The starting design was a 117-residue nanobody modelled against a largely helical site on an Hpt domain-containing protein from Flavobacteriaceae.

Target sequence: MTEQPNLEYINQLSGDDMDFKQQFITILKEEFPLEKEVYYDHVENARLKQTADIVHKIKHKFNILGLHNSYEVAVRYEKELLEGRTHSETEFKSILKKVETYLDII

Starting nanobody: EVQLVESGGGLVQPGGSLRLSCAASGGTSGSYAWGWFRQAPGKEREFVAAIEVPYGLTAYADSVKGRFTISADNSKNTAYLQMNSLKPEDTAVYYCAKFYPGSSKDWGQGTLVTVSS

Residues are numbered sequentially along each chain, not by an antibody scheme. All structures were computed rather than measured, and every statement about binding is a prediction drawn from the modelled interface.

In the nanobody's CDR2, E52, Y55 and L57 lay across a hydrophobic patch formed by the target's F20, F24 and I27, and Y55 also hydrogen-bonded to the target's E31 and K61. Nearby, A59 rested against the target's S14, D17 and F20, and the backbone of framework residue Y60 hydrogen-bonded to that same D17. From CDR1, S31 met the target's I64 and A33 its L13. From CDR3, F99 also met L13, while P101 sat against the target's Y9 and N63.

The first design changed A to F at position 33, in CDR1. In silico, its affinity fell far below that of the starting design. A33 had fitted against the target's L13, whereas the F33 variant could not be placed reliably on the target. A phenyl ring was probably too large for a space that a methyl group had occupied.

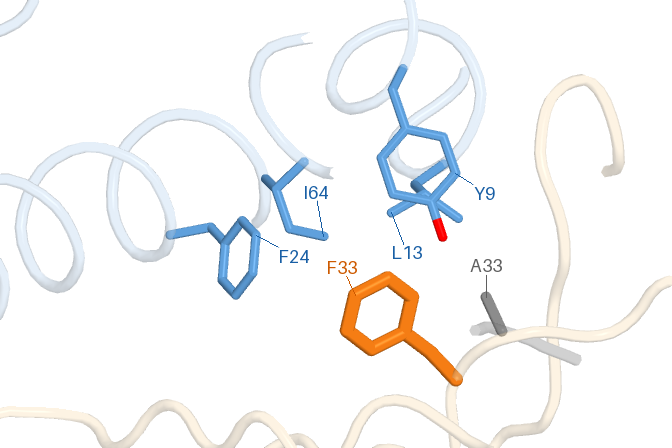
Position 33, A to F, near the target's Y9, L13, F24 and I64, with the old side chain in gray, the new one in orange and target residues in blue. Throughout, dashed lines are the polar contacts of just the one model drawn; the text follows the consensus of the predictions, so the two can differ.

Changing A to V at position 59, in CDR2, likely made the nanobody neither a tighter nor a looser binder than the starting design. The pose changed, however: A59 had lain against the target's S14, D17 and F20, while V59 met Q23, F24 and I27. The branched side chain may have fitted poorly in the original spot and found comparable packing elsewhere. The starting design was retained.

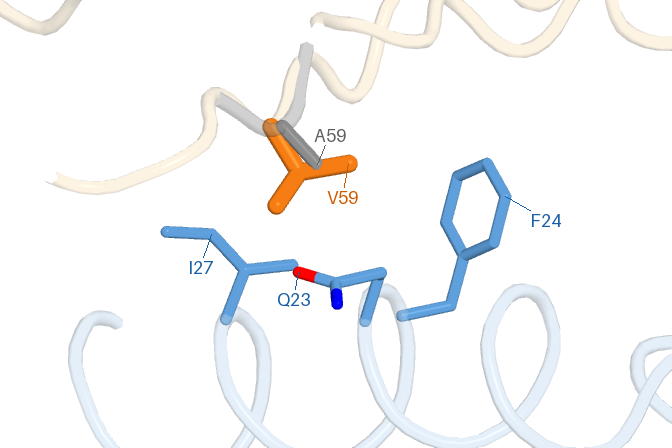
Position 59, A to V, near the target's Q23, F24 and I27, with the old binder laid onto the new pose.

The change of G to S at position 102, in CDR3, boosted predicted affinity for the target. Both residues only grazed the target's H68, so direct contacts did not explain the gain. Serine allows fewer backbone conformations than glycine and may have steadied the loop. S102 was carried forward in what became the best design so far.

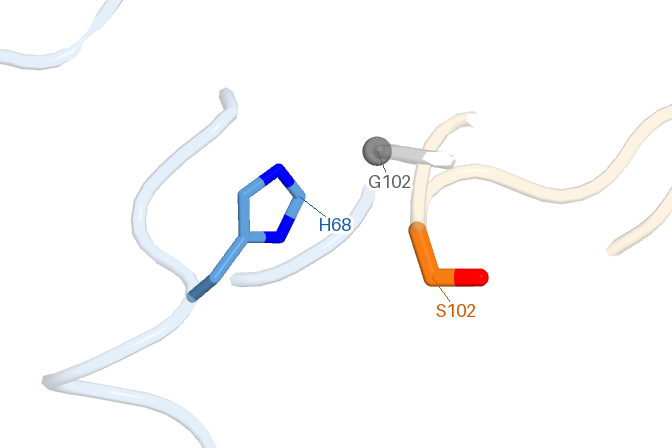
Position 102, G to S, beside the target's H68.

Carrying a change of A to D at position 33, the nanobody was severely impaired in predicted binding relative to the best design so far. The packing of A33 on the target's L13 gave way to a model with no dependable pose. Burying a carboxylate against leucine would cost hydration with nothing in return, so both charge and added size were plausible causes.

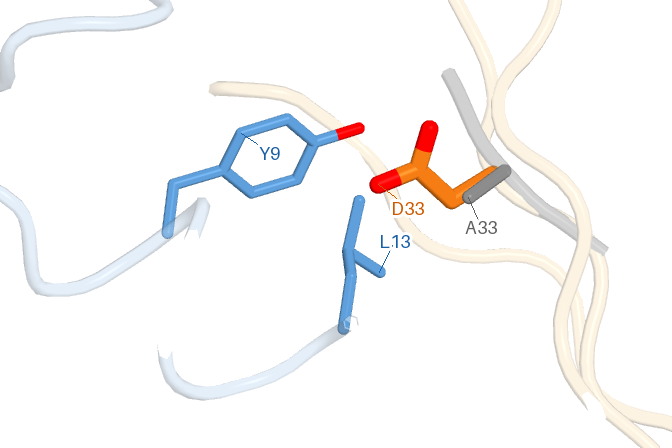
Position 33, A to D, near the target's Y9 and L13, with the variant laid onto the earlier pose.

With E changed to R at position 52, in CDR2, the design was predicted to be a much weaker binder than the best design so far. E52 had lain against the target's L13, F20 and F24, but no convincing complex emerged with R52. This hydrophobic surface probably could not accommodate a longer side chain ending in a positive charge.

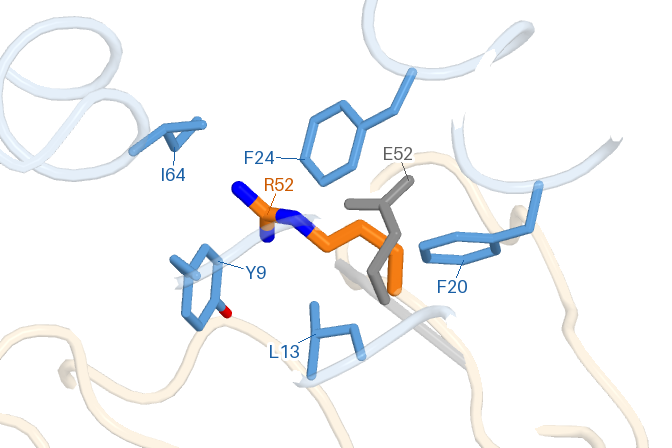
Position 52, E to R, near the target's Y9, L13, F20, F24 and I64, with the variant laid onto the earlier pose.

The next design changed Y to F at position 100, in CDR3, and its computed affinity declined sharply from the best design so far. Y100 had only brushed the target's Y9, yet removing its hydroxyl left the binding mode uncertain. So slight a contact could not account for the loss, and the hydroxyl may instead have helped to shape the loop.

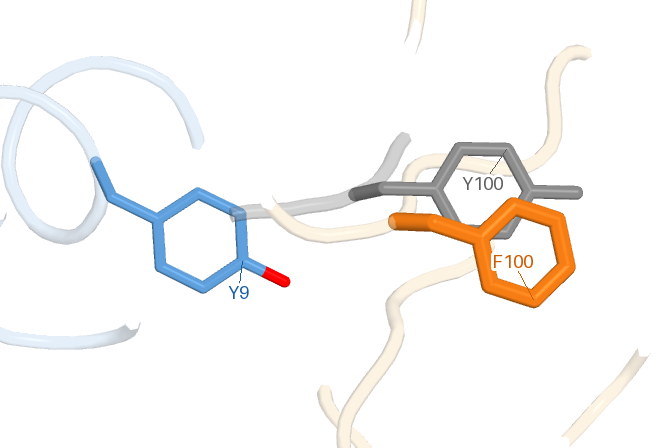
Position 100, Y to F, near the target's Y9, with the variant laid onto the earlier pose.

Changing Y to F at position 55, in CDR2, likely made the nanobody a looser binder than the best design so far. F55 kept the packing on the target's F24, I27 and E31, but lost the hydrogen bonds that Y55 had made to E31 and K61. Because the two residues differ only by a hydroxyl, this suggested that the bonds to the charged edge of the patch added to what the ring supplied.

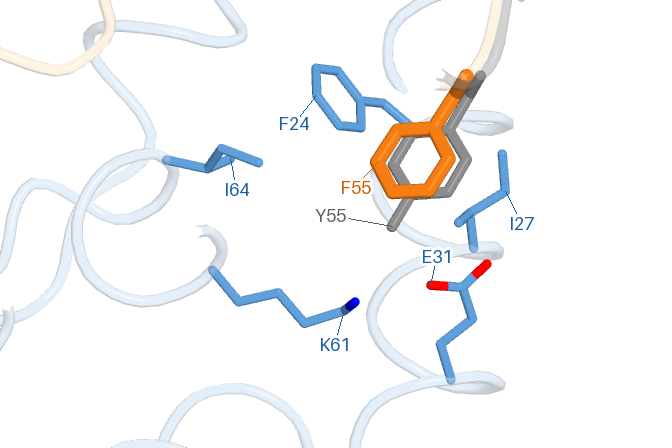
Position 55, Y to F, among the target's F24, I27, E31, K61 and I64.

The change of Y to H at position 100 left predicted affinity about level with the best design so far. Like tyrosine, H100 scarcely reached the target's Y9, although elsewhere the nanobody's K105 gained a hydrogen bond to the target's Q12. Histidine and tyrosine both pair a ring with a hydrogen-bonding group, which might explain why histidine was tolerated where phenylalanine was not. Y100 was kept.

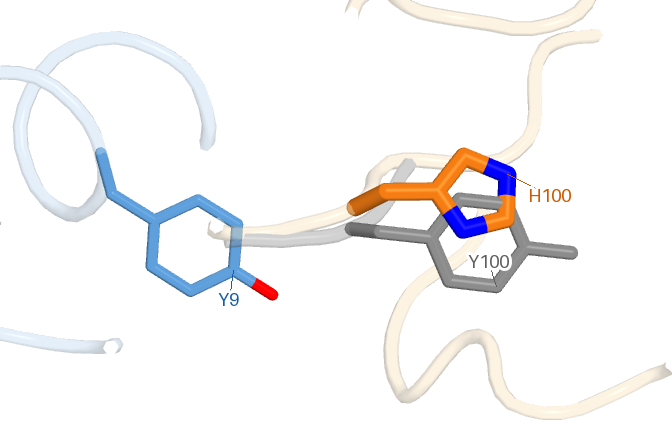
Position 100, Y to H, near the target's Y9.

Carrying a change of P to M at position 101, in CDR3, the nanobody improved in predicted binding over the best design so far. P101 had packed against the target's Y9 and N63. M101 kept these contacts, reached I64 as well, and formed a backbone hydrogen bond to H68. Elsewhere, the nanobody's F99 gained packing on the target's Q12, and its K105 gained a hydrogen bond to the same residue. The longer, flexible side chain probably filled the surface better, while losing the proline ring may have let the loop settle. The design with M101 and S102 became the best so far.

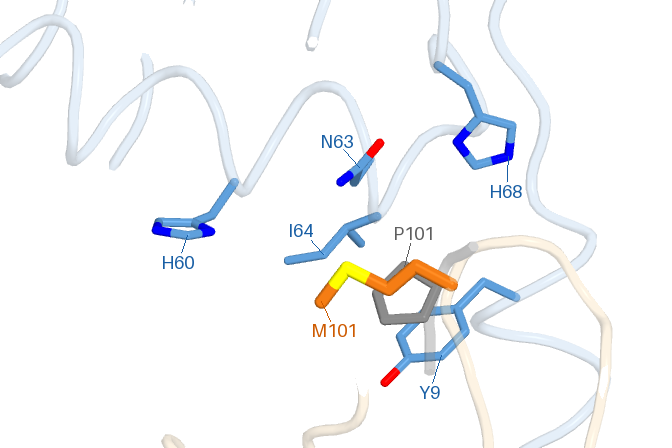
Position 101, P to M, among the target's Y9, H60, N63, I64 and H68.

With Y changed to L at position 100, the design was expected to bind far more weakly than the best design so far. The marginal contact with the target's Y9 again offered no explanation, and no trustworthy pose was found. Leucine, like phenylalanine, lacks a polar group, consistent with this position needing one to support CDR3.

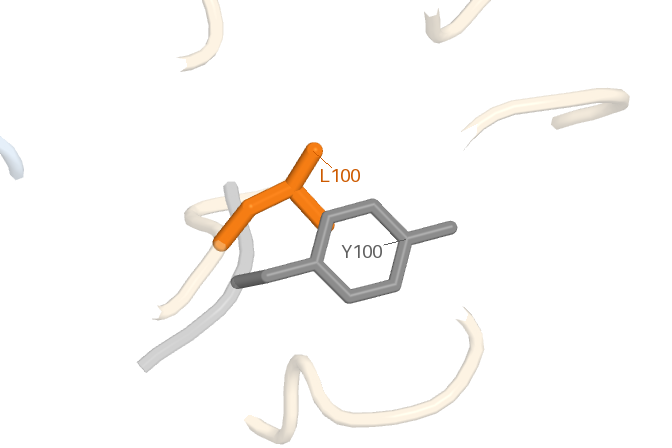
Position 100, Y to L, with no target residue close enough to be drawn.

A change of A to M at position 59 lowered affinity steeply in silico compared with the best design so far. The nanobody adopted another pose, in which M59 lay on the target's F20, Q23, F24 and I27 and no longer met S14 or D17. As with valine, added bulk appeared to displace the binder, but here the new arrangement did not compensate.

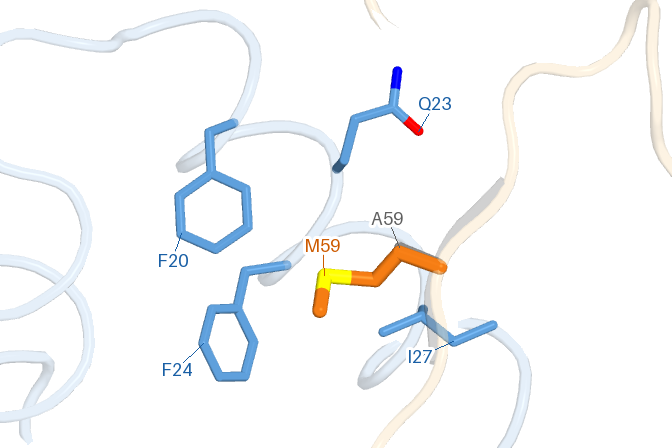
Position 59, A to M, near the target's F20, Q23, F24 and I27, with the old binder laid onto the new pose.

Changing A to N at position 33 likely made the nanobody a far looser binder than the best design so far. Where A33 had packed on the target's L13, N33 produced no well-defined complex. Asparagine is neutral, so charge alone could not explain the pattern at this position. All three replacements were larger than alanine, which pointed to limited room.

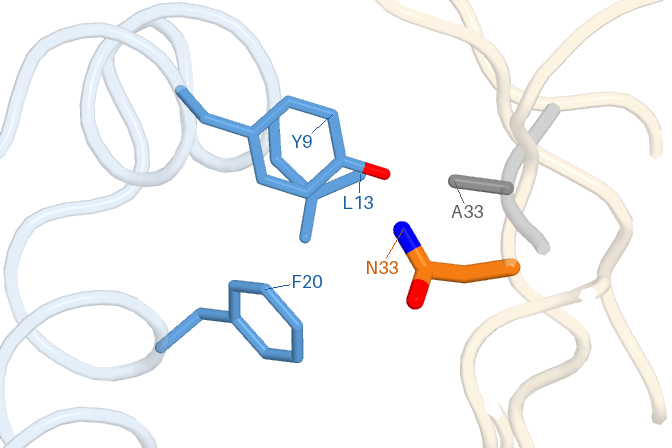
Position 33, A to N, near the target's Y9, L13 and F20.

The change of T to P at position 58, in CDR2, badly compromised predicted affinity relative to the best design so far. T58 had made only glancing contact with the target's D17 and F20, but the P58 variant had no reliable placement. Proline restricts the backbone and removes an amide hydrogen, so it may have distorted the segment that presents the nanobody's L57, A59 and Y60.

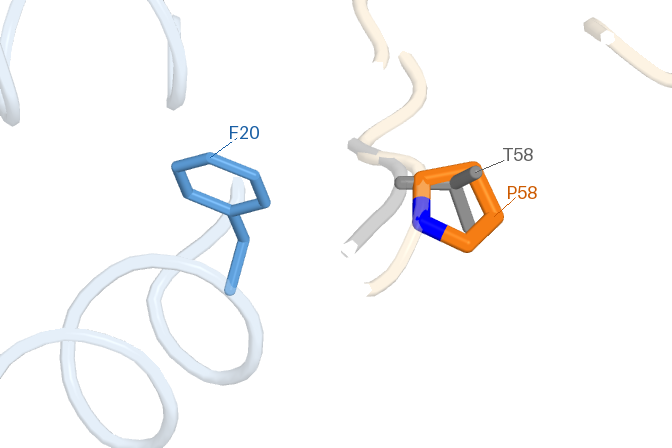
Position 58, T to P, near the target's F20, with the variant laid onto the earlier pose.

Carrying a change of S to F at position 102, the nanobody was greatly impaired in modelled binding compared with the best design so far. S102 had lain at the very edge of the interface by the target's H68, and with F102 the pose became uncertain. The contacts gave no clear cause, though a bulky ring could have crowded H68 or reshaped the loop.

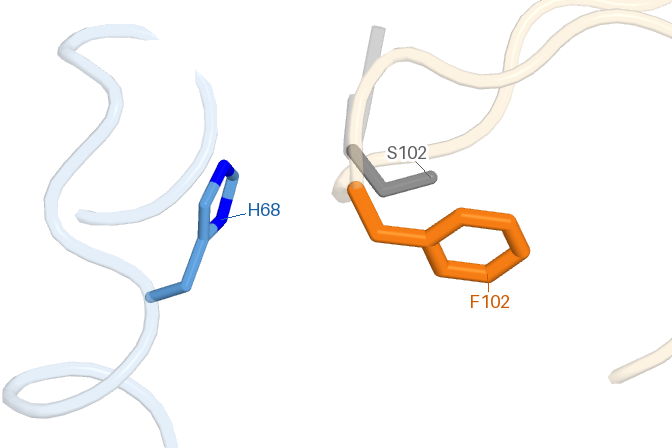
Position 102, S to F, beside the target's H68.

With A changed to D at position 59, the design was predicted to be a far weaker binder than the best design so far. The fit of A59 against the target's S14, D17 and F20 was replaced by no credible pose. Aspartate added bulk at a site that seemed tight, and its charge would probably have been repelled by the target's D17 and neighbouring D16.

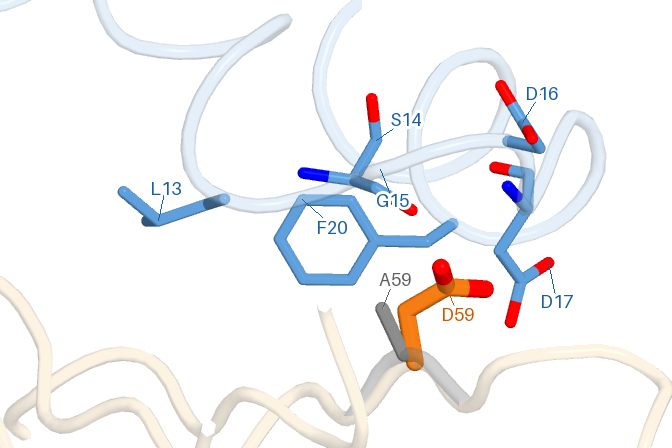
Position 59, A to D, near the target's L13, S14, G15, D16, D17 and F20, with the variant laid onto the earlier pose.

Another design changed S back to G at position 102, and its computed affinity dropped far below the best design so far. The nanobody took a different pose, with G102 forming a backbone-to-backbone hydrogen bond to the target's Q12 in place of the light touch of S102 on H68. This agreed with the idea that serine steadied CDR3. The loss was larger than the earlier gain, perhaps because glycine now followed the flexible M101 instead of proline.

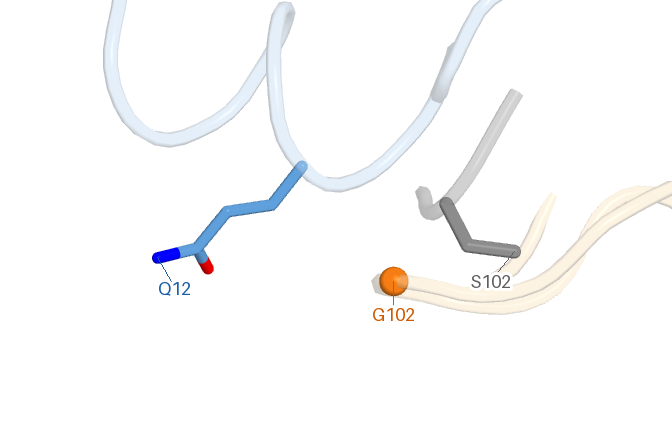
Position 102, S to G, near the target's Q12, with the old binder laid onto the new pose.

Changing Y to E at position 55 likely made the nanobody a much looser binder than the best design so far. Y55 had packed on the target's F24, I27 and E31 and hydrogen-bonded to E31, whereas E55 yielded no dependable complex. Glutamate removed the ring and would have brought a negative charge close to E31, which may explain why it fared worse than phenylalanine.

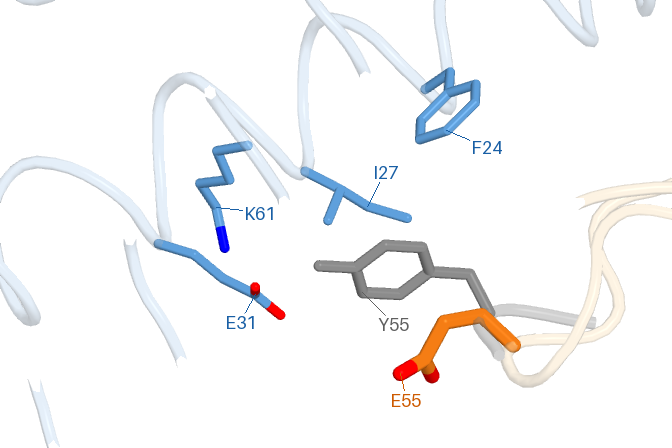
Position 55, Y to E, near the target's F24, I27, E31 and K61, with the variant laid onto the earlier pose.

The change of E to Y at position 52 greatly boosted predicted affinity over the best design so far. E52 had lain against the target's L13, F20 and F24. Y52 kept L13 and F24, exchanged F20 for Y9, and added a hydrogen bond to the target's H60. A neutral ring probably suited this hydrophobic surface better than either glutamate or arginine, while its hydroxyl found a polar partner. Y52 was carried forward.

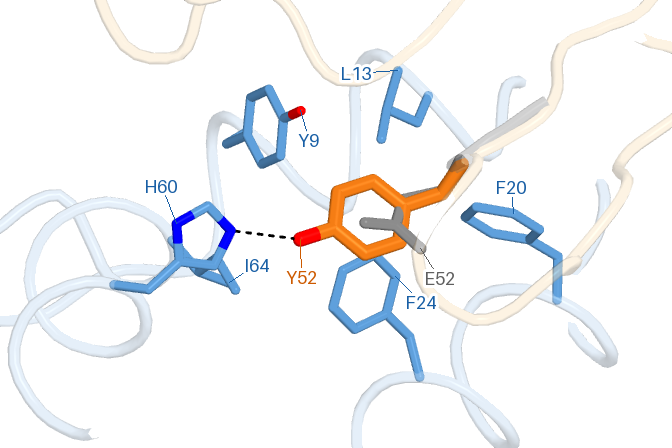
Position 52, E to Y, among the target's Y9, L13, F20, F24, H60 and I64.

The best design overall thus combined three changes: E to Y at position 52, P to M at position 101 and G to S at position 102. It was predicted to bind far better than the starting design, with a confidently modelled interface. Its framework also took part, with F47 lying on the target's L13, S14 and G15, and K65 forming a salt bridge to the target's D17.

Final nanobody: EVQLVESGGGLVQPGGSLRLSCAASGGTSGSYAWGWFRQAPGKEREFVAAIYVPYGLTAYADSVKGRFTISADNSKNTAYLQMNSLKPEDTAVYYCAKFYMSSSKDWGQGTLVTVSS

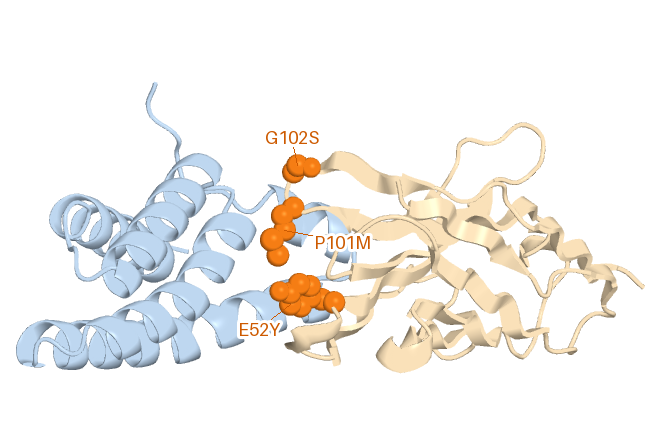
The whole final complex, with the target in pale blue, the nanobody in pale orange and the side chains that differ from the start as orange spheres.

For this target, the predictions favored covering the hydrophobic surface of Y9, L13, F20, F24, I27 and I64 with uncharged side chains that also hydrogen-bond at its rim. On the nanobody, that meant tyrosine at 52 to reach the target's H60, tyrosine at 55 to reach its E31, and methionine at 101 to extend onto its I64. The nanobody's L57 and F99 supplied further packing, although neither was varied. Positions 33 and 59 were best left as alanine, since every larger residue either weakened predicted binding or moved the pose. Two CDR3 positions mattered despite little contact: 100 favored a polar ring, tyrosine or histidine, and 102 favored serine over glycine or phenylalanine. The models argued against charge at 33, 52, 55 and 59, purely nonpolar residues at 100, and proline at 58.